Antibody Fv variants against a restriction endonuclease type II-like domain-containing protein

The target was a restriction endonuclease type II-like domain-containing protein from Ktedonobacteria (residues unprefixed): MSTAPFTPPTSYIEDRFFSFWQKHDIPYQLIRQYQIGPYYADFAHPESHVVIEIDGKAYHSTPEQVARDQRRQDQLEQWGWTVIRFIGSQVYRDPVRTIYRARNTIERQLYI

The starting Fv (heavy chain H: and light chain L:, each numbered sequentially) was: VH: QITLKESGPTLVKPTQTLTLTCTVSGFSLTKYDVHWIRQPPGKALEWLGVIWISGNTNYNAAFMSRLTITKDNSKNQVVLTMNNMDPVDTATYYCARFDVDDLAFAYWGQGTLVTVSS VL: DIQMTQSPSSLSASVGDRVTITCKASQDISKFLAWYQQKPGKAPKLLIYDASTRATGVPDRFSGSGYGTDFTFTISSLQPEDIATYFCQQSWSPPFTFGQGTKLEIK

Folding the sequences together gives this model.
């Protein structure tokens, strides 16, 4: 079994989100860098079909990046995934709220 | 109108098991977590644990060896069981709802005082 | 566990006075601090969350400030009905922890 030196890189903000998820003992296991078709989701909870995306971009993303992110989200949704998205500043400044909002999304999908 | 109400015995002998029931109204246990918090007389509140919507639990490490939280969604009840009670466990026991918008406990039961003595 | 230390432990003031209570966290908790009022024989009532945001229906005389480790709760003009014990609580990390309280009395 080889190590996986070519896994997609993670960012500081993604690590911060995940560390708070673990610290608060949220009972749903997130899979980092989860492949769905051509995309690697920052986090996924496959049982609920929830993807959590953390944008490193500030409020000032270019129109092209916004359009690309929307097409990605539309495709994931077409394949049956629920996508919740946070910007990096939300995770940095308000990490506890972001993990509970993501947890609520998972629970809503599991118990609809 | 959101309410929580604790019920159960008010006097327990040392070594006995305490069972308290939290009955909720105005919200569904399928949509909100319920926590147990206690307050020894004249002391700070202590967080005991939570039961998640899924039925999974998370306990304060200080209590986890003798603490069990369960629920029945159809009865709107959350049940705290604490084994091997000791006089230091004398406290008012509350159930409370944690709200994500506040990251705090906006709704509390009235509390029930449990005295542990011979 | 994150220790929450309040001061003073008790305080006596006159109606109309400005009252200030402090809460210190043993580590950086950012803004994740709430303030509660608890009257004798009653459950705590949430007054302030996120260090400075008043909960719905809470009078303007109650305010909070602070970030990191040092937090302040203020009653701008004390009213007779404000006799209570006041607690801070952190929600940065479980187990959620509370200050031991400040008992406020009217002279």
């Amino acid at each position: 079994m080889s190590t996986a030196p070519f896994t997609p890189p993670t960012s500081y903000i993604e690590d911060r989100f995940f560390s708070f998820w673990q610290k608060h003992d949220i009972p749903y296991q997130l899979i980092r860098q989860y492949q769905i078709g051509p995309y690697y989701a920052d986090f996924a909870h496959p049982e609920s079909h929830v993807v959590i995306e953390i944008d490193g971009k500030a409020y000032h993303s270019t129109p092209e990046q916004v359009a690309r992110d929307q097409r990605r989200q539309d495709q994931l949704e077409q394949w049956g995934w629920t996508v919740i998205r946070f910007i990096g500043s939300q995770v940095y400044r308000d990490p506890v709220r972001t993990i509970y909002r993501a947890r609520n999304t998972i629970e809503r999908q599991l118990y609809i | 109108q959101i309410t929580l109400k604790e019920s159960g015995p008010t006097l327990v002998k040392p070594t006995q098991t305490l069972t308290l029931t939290c009955t909720v109204s105005g919200f569904s246990l399928t949509k909100y977590d319920v926590h147990w918090i206690r307050q020894p007389p004249g002391k700070a509140l202590e967080w005991l644990g939570v039961i998640w919507i899924s039925g999974n639990t998370n306990y304060n490490a200080a209590f986890m060896s003798r603490l069990t939280i369960t629920k029945d969604n159809s009865k709107n009840q959350v049940v705290l069981t604490m084994n091997n009670m000791d006089p230091v466990d004398t406290a008012t026991y509350y159930c409370a709802r944690f709200d994500v918008d506040d990251l705090a406990f906006a709704y509390w039961g009235q509390g029930t005082l449990v005295t542990v003595s011979s | 566990d994150i220790q929450m230390t309040q001061s003073p432990s008790s305080l006596s003031a006159s109606v109309g006075d400005r009252v200030t209570i402090t809460c210190k966290a043993s580590q950086d908790i950012s803004k994740f601090l709430a303030w509660y009022q608890q009257k004798p024989g009653k459950a705590p009532k949430l007054l302030i969350y996120d260090a400075s945001t008043r909960a719905t229906g809470v009078p303007d005389r109650f305010s909070g400030s602070g970030y990191g480790t040092d937090f302040t709760f203020t009653i701008s003009s004390l009213q007779p009905e404000d006799i209570a014990t006041y607690f801070c609580q952190q929600s940065w990390s479980p187990p959620f922890t509370f200050g031991q309280g400040t008992k406020l009395e009217i002279k």

All structures and effects on binding were predicted computationally, and none was measured.

Step 1 changed H:tryptophan 52 to leucine and H:leucine 103 to threonine. Predicted binding was far weaker than for the starting design, which remained the parent. H:Trp52 had rested against Ile26, Pro27, Tyr100 and Arg103, and H:Leu103 against Val96 and Arg97. The variant could not be placed reliably, perhaps because both replacements offered less nonpolar surface.

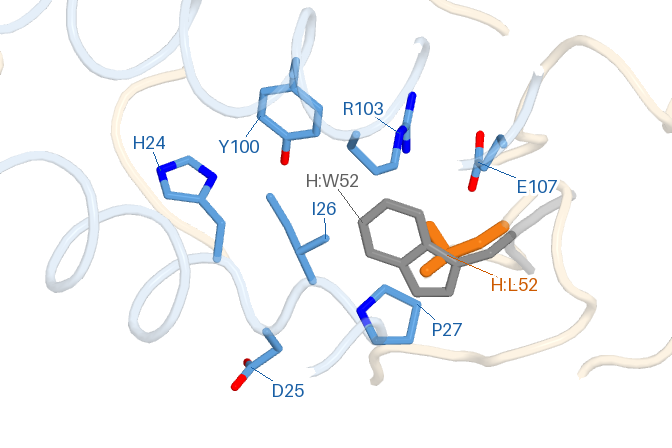
H:tryptophan 52 (gray) to leucine (orange), overlaid on the parent's pose, with target residues including Ile26, Pro27, Tyr100 and Arg103 in blue. Throughout, dashed lines are the polar contacts of just the one model drawn; only those that persist from model to model count as bonds in the text.

In step 2, L:proline 94 to alanine was predicted to diminish binding sharply. The proline, in CDR-L3, had lain against His24. Alanine may have been too small to maintain that contact, although there was no dependable model of the variant complex to inspect.

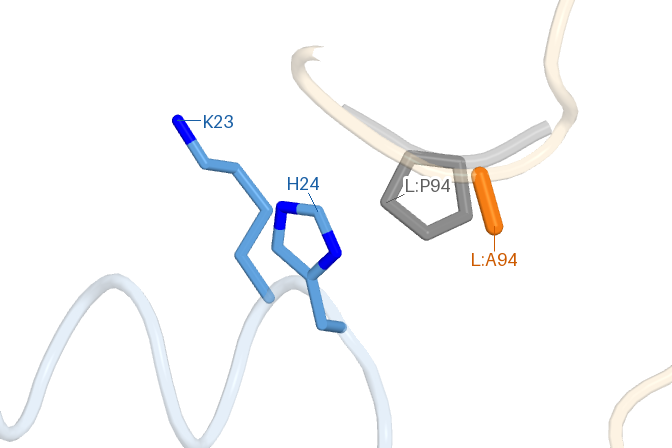
L:proline 94 to alanine on the parent's pose, beside target Lys23 and His24.

Step 3 combined H:valine 100 to serine, L:serine 91 to leucine and L:serine 93 to aspartate, and came out far behind in the prediction. In the parent, H:Val100 touched Tyr100, L:Ser91 grazed His24 and Val96, and L:Ser93 met Lys23. The variant's position was uncertain, and lost nonpolar contact, crowding and added charge could not be separated as causes.

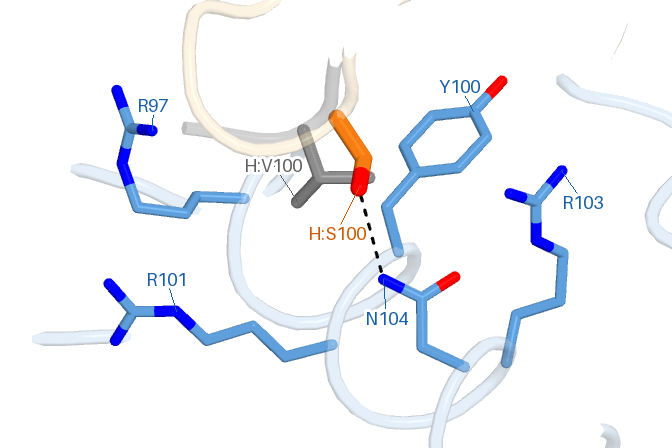
H:valine 100 to serine, near target Arg97, Tyr100 and Asn104.

With H:valine 100 to tryptophan and H:leucine 103 to glutamine, the step 4 variant was expected to be a much weaker binder. The original CDR-H3 side chains had together covered Val96, Arg97 and Tyr100 on a target helix. No clear binding mode emerged, suggesting that this patch tolerated the extra bulk, the extra polarity or both poorly.

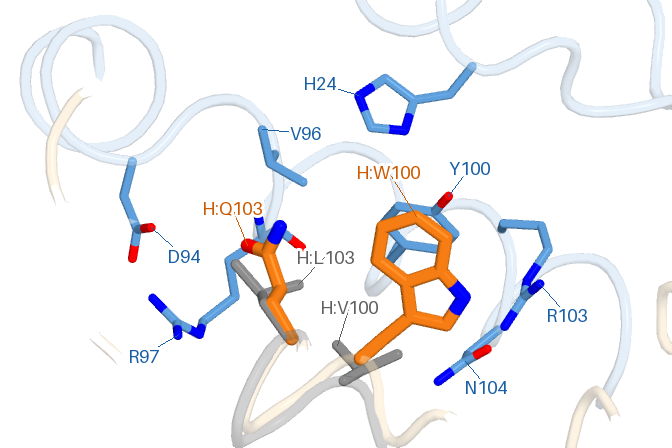
H:valine 100 to tryptophan and H:leucine 103 to glutamine on the parent's pose, with target Val96, Arg97 and Tyr100.

Step 5 changed L:serine 30 to tyrosine, and the modelled interaction became far weaker. The serine had only brushed Arg93, so losing that contact hardly explained why the variant lacked a well-defined pose. There may have been too little room for a large ring.

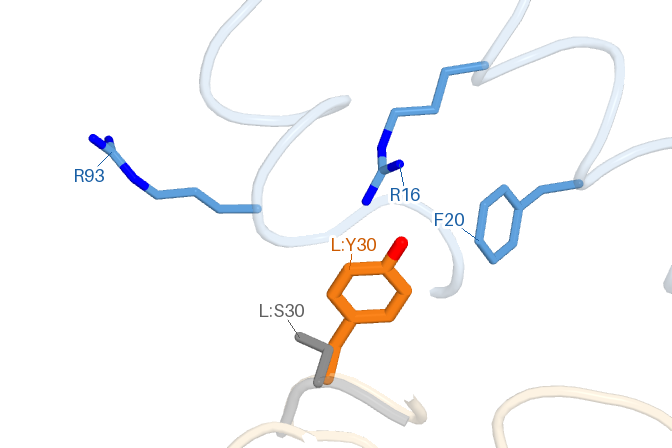
L:serine 30 to tyrosine on the parent's pose, near target Arg16, Phe20 and Arg93.

In step 6, H:valine 100 to alanine alone made predicted binding far weaker. Alanine lacks the branched side chain that had leaned on Tyr100, and the complex was no longer modelled with confidence. Together with steps 3 and 4, this suggested a preference for a medium-sized nonpolar residue.

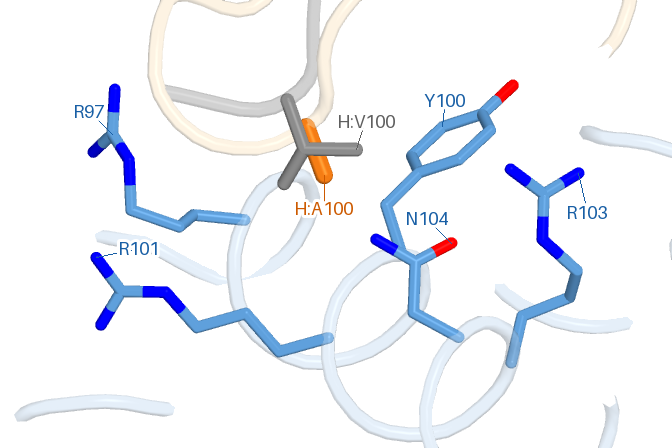
H:valine 100 to alanine, with target Arg97, Tyr100 and Asn104.

Step 7 paired H:aspartate 33 to glutamate with L:aspartate 50 to glutamine, which was predicted to diminish binding greatly. The aspartates had formed salt bridges with Arg103 and Arg97, respectively. Lengthening one acid and neutralizing the other could have disturbed either bridge, but the resulting geometry was too uncertain to tell.

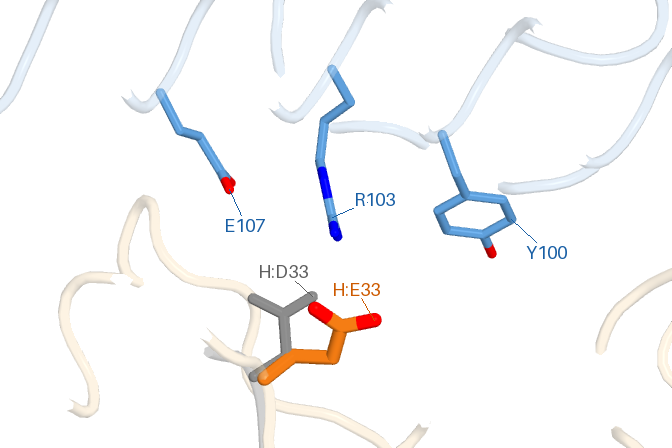
H:aspartate 33 to glutamate on the parent's pose, beside target Tyr100, Arg103 and Glu107.

Step 8 changed L:phenylalanine 96 to arginine. Predicted binding was far stronger, and this variant became the parent. The phenylalanine had rested on His24, whereas the arginine had no consistent target partner, so local contacts did not explain the gain. In CDR-H2, however, Glu107 gained packing from H:Trp52, a backbone hydrogen bond from H:Ile53 and a hydrogen bond from H:Ser54, while H:Asn56 left Pro27. Position L:96 typically lies where the two variable domains meet, so the edit may have adjusted how the Fv sat on the target.

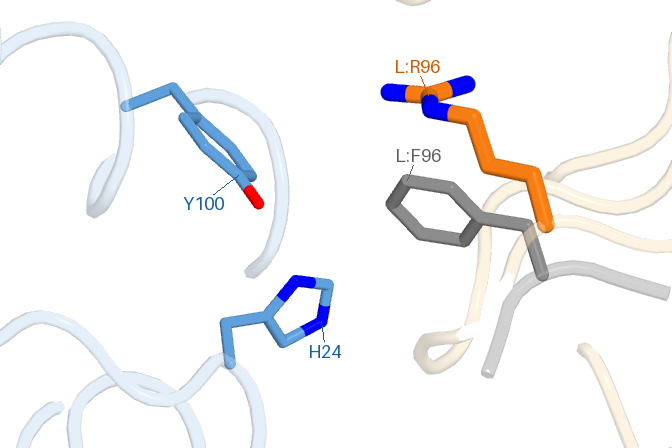
L:phenylalanine 96 to arginine, with target His24 and Tyr100.

Step 9, H:asparagine 56 to serine with L:tryptophan 92 to tyrosine, came out ahead in the prediction, and both edits were carried forward. H:Asn56 had been hydrogen bonded to Tyr28 in the parent, while the serine merely skimmed Pro27. L:Tyr92 preserved the tryptophan's contact with Phe20 and its backbone hydrogen bond to His24, and added packing and a hydrogen bond with Lys23. Elsewhere, Glu107 lost its contacts from the H:Trp52 side chain and H:Ile53 backbone, and L:Pro94 lost one with Lys23. A ring bearing a hydroxyl plausibly suited the neighboring phenylalanine and lysine, but neither edit was tested alone.

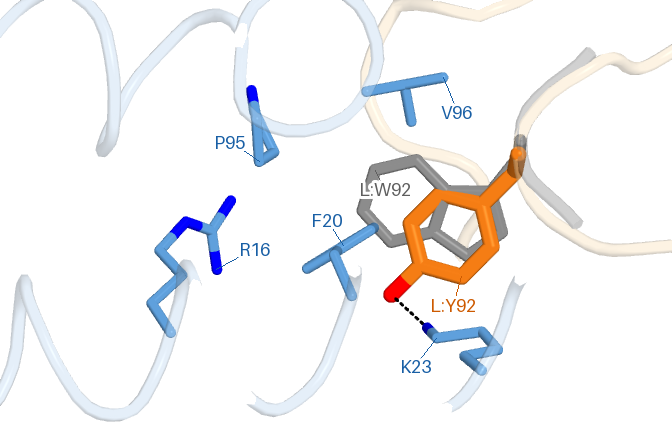
L:tryptophan 92 to tyrosine, among target Phe20, Lys23, Pro95 and Val96.

In step 10, H:aspartate 33 to tyrosine and H:serine 54 to lysine left the modelled interaction much weaker than the new parent's. H:Tyr33 formed a hydrogen bond with Asn104 in place of the salt bridge to Arg103. H:Lys54 still touched Glu107 but formed no salt bridge, and it lacked the serine's hydrogen bonds to Tyr28 and Glu107 and its contact with Tyr111. H:Trp52 also came away from Ile26 and Pro27, so the larger residues may have displaced CDR-H2.

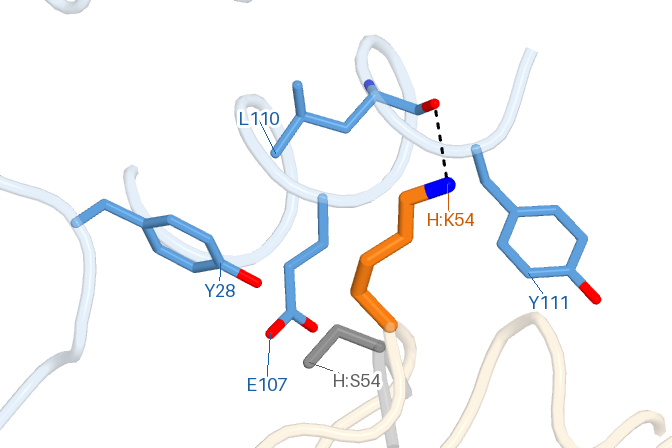
H:serine 54 to lysine, near target Tyr28, Glu107 and Tyr111.

Step 11 changed H:tryptophan 52 to phenylalanine and H:serine 54 to asparagine, giving what was expected to be a far weaker binder. The tryptophan had spanned Ile26, Pro27 and Arg103, but the smaller ring reached only Pro27. H:Asn54 lay against Tyr28 without the serine's hydrogen bonds. As in step 1, a need for the broad indole ring was plausible, although the accompanying edit could also have been responsible.

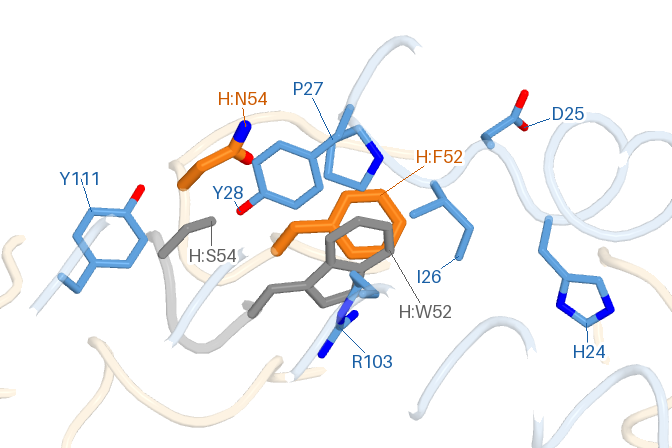
H:tryptophan 52 to phenylalanine and H:serine 54 to asparagine, with target Ile26, Pro27, Tyr28 and Arg103.

Step 12 introduced L:phenylalanine 32 to asparagine, L:tyrosine 92 to asparagine and L:proline 94 to methionine. The combination fell far behind in the prediction. L:Phe32 had covered Asp94, Pro95 and Val96, L:Tyr92 had engaged Phe20, Lys23 and His24, and L:Pro94 had adjoined His24. No trustworthy arrangement was found for the variant, possibly because removing both rings stripped away much of the light chain's packing surface.

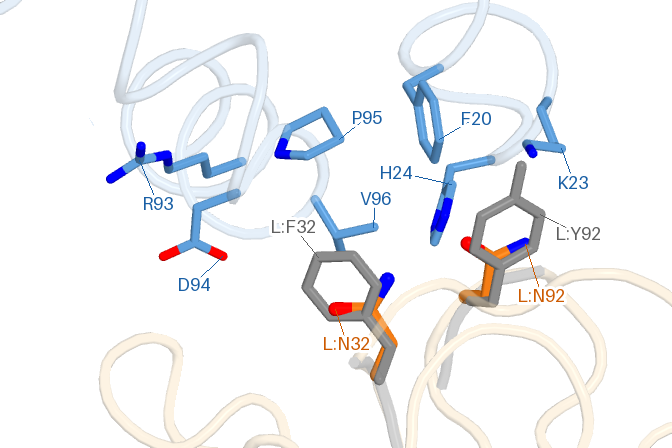
L:tyrosine 92 to asparagine and L:phenylalanine 32 to asparagine, near target Phe20, Lys23, Asp94 and Val96.

Step 13 returned L:arginine 96 to phenylalanine. Predicted binding was weaker, and the arginine stayed. The ring regained His24, H:Trp52 met Tyr100 and H:Asn58 met Asp25, but L:Tyr92 lost its hydrogen bond to Lys23. Arginine was thus favored in two backgrounds, even though phenylalanine made the steadier direct contact.

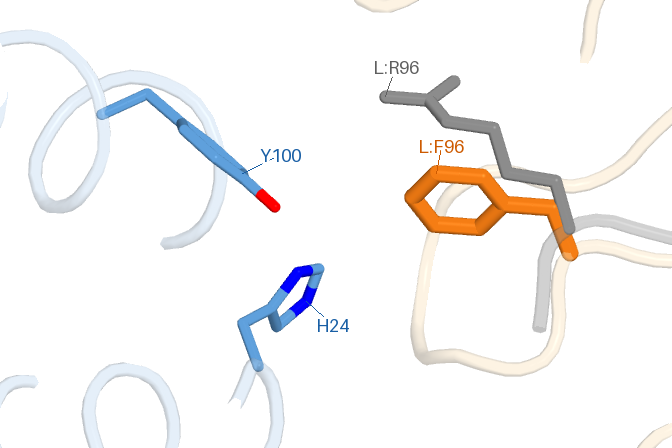
L:arginine 96 to phenylalanine, beside target His24 and Tyr100.

In step 14, H:aspartate 102 to tyrosine and H:leucine 103 to serine were predicted to diminish binding severely. The aspartate had made only glancing contact with Arg97, whereas the leucine had sat against Val96 and Arg97. Like the earlier variants with a polar residue at H:103, this one could not be positioned with confidence. That pattern implicated loss of the leucine, although it was never edited alone.

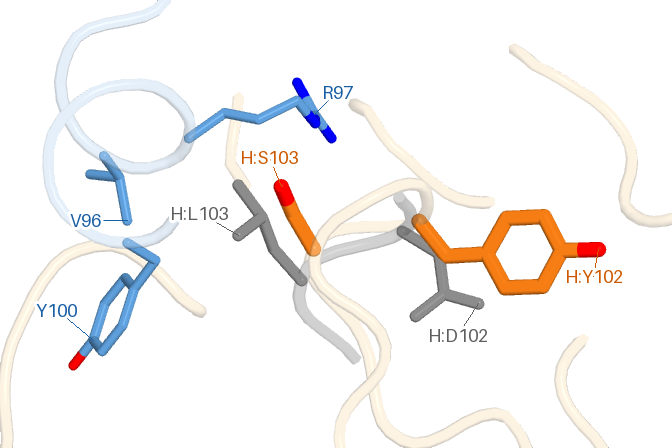
H:leucine 103 to serine and H:aspartate 102 to tyrosine on the parent's pose, with target Val96, Arg97 and Tyr100.

Step 15 combined H:aspartate 102 to phenylalanine, L:phenylalanine 32 to tyrosine and L:proline 94 to histidine. The set was predicted to boost binding and passed into the parent. H:Phe102, like the aspartate, scarcely reached Arg97. L:Tyr32 kept a ring against Pro95 and Val96 while adding hydrogen bonds to Asp94 and the Val96 backbone. L:His94 retained the packing with His24, made a main-chain hydrogen bond to the Lys23 backbone, and also hydrogen bonded to Asp25 and the His24 backbone. H:Trp52 picked up His24 and Asp25, and H:Ile53 picked up Tyr111, while hydrogen bonds from the H:Val100 backbone to Arg97 and from L:Tyr92 to Lys23 were lost. Adding polar contacts without giving up packing probably helped, but each edit's share was unresolved.

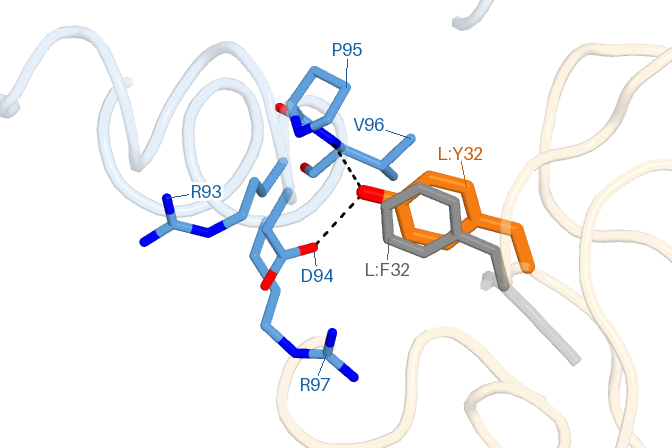
L:phenylalanine 32 to tyrosine, alongside target Asp94, Pro95 and Val96.

Step 16 changed L:aspartate 50 to tryptophan, and the modelled interaction grew weaker, so the edit was dropped. The indole lay against Arg97 but could not replace the salt bridge. Arg97 also lost its hydrogen bond with the H:Asp101 backbone and its contact with H:Leu103, and H:Phe98 parted from Tyr100. The acid may therefore have held Arg97 in position for CDR-H3.

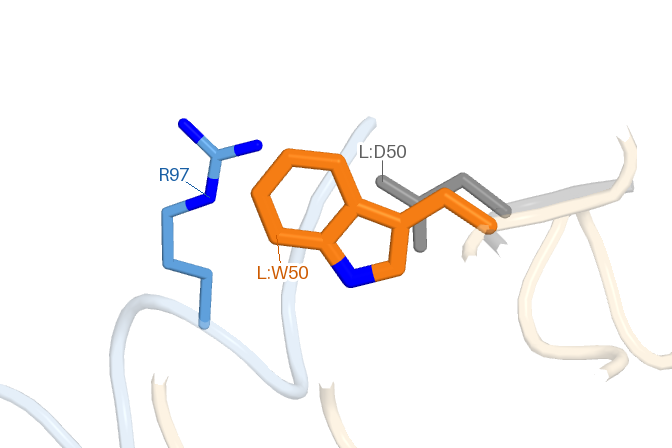
L:aspartate 50 to tryptophan, next to target Arg97.

The step 15 variant ranked highest overall, with a confidently modelled interface and far stronger predicted binding than the starting design. It carried H:Ser56, H:Phe102, L:Tyr32, L:Tyr92, L:His94 and L:Arg96, and its sequence was: VH: QITLKESGPTLVKPTQTLTLTCTVSGFSLTKYDVHWIRQPPGKALEWLGVIWISGSTNYNAAFMSRLTITKDNSKNQVVLTMNNMDPVDTATYYCARFDVDFLAFAYWGQGTLVTVSS VL: DIQMTQSPSSLSASVGDRVTITCKASQDISKYLAWYQQKPGKAPKLLIYDASTRATGVPDRFSGSGYGTDFTFTISSLQPEDIATYFCQQSYSHPRTFGQGTKLEIK

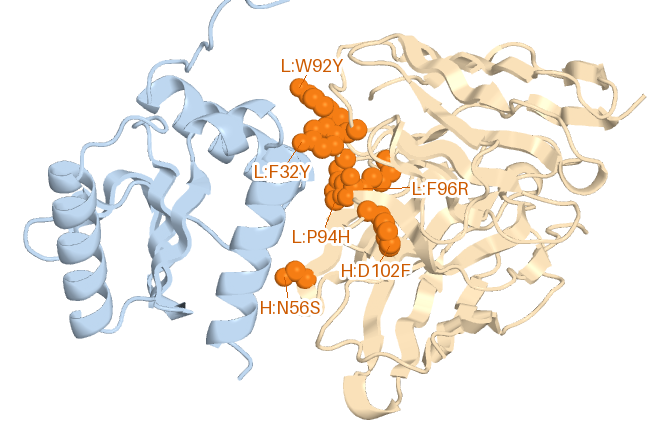
The whole final complex, with the target in pale blue, the Fv in pale orange and side chains that differ from the start as orange spheres.

Overall, the predictions favored nonpolar packing on the target helix bearing Val96 and Tyr100, supplied by H:Phe98, H:Val100 and H:Leu103 and flanked by acids, with H:Asp33 paired to Arg103 and L:Asp50 to Arg97. L:Lys31, never varied, supplied the opposite charge for Asp94. Along the stretch from Phe20 to Pro27, they favored a broad aromatic side chain at H:52 and rings able to form hydrogen bonds at L:92 and L:94, with a similar ring at L:32 facing Asp94 to Val96. These ring preferences came from combined edits. Arginine over phenylalanine at L:96 was supported by single edits, and in the final model that arginine formed a hydrogen bond with Tyr100.

Single edits argued against alanine at H:100 or L:94, tyrosine at L:30 and tryptophan in place of the acid at L:50. Less directly, the predictions also disfavored shrinking H:Trp52, making H:Leu103 polar, enlarging H:Asp33 or H:Ser54, and removing the rings at L:32 and L:92.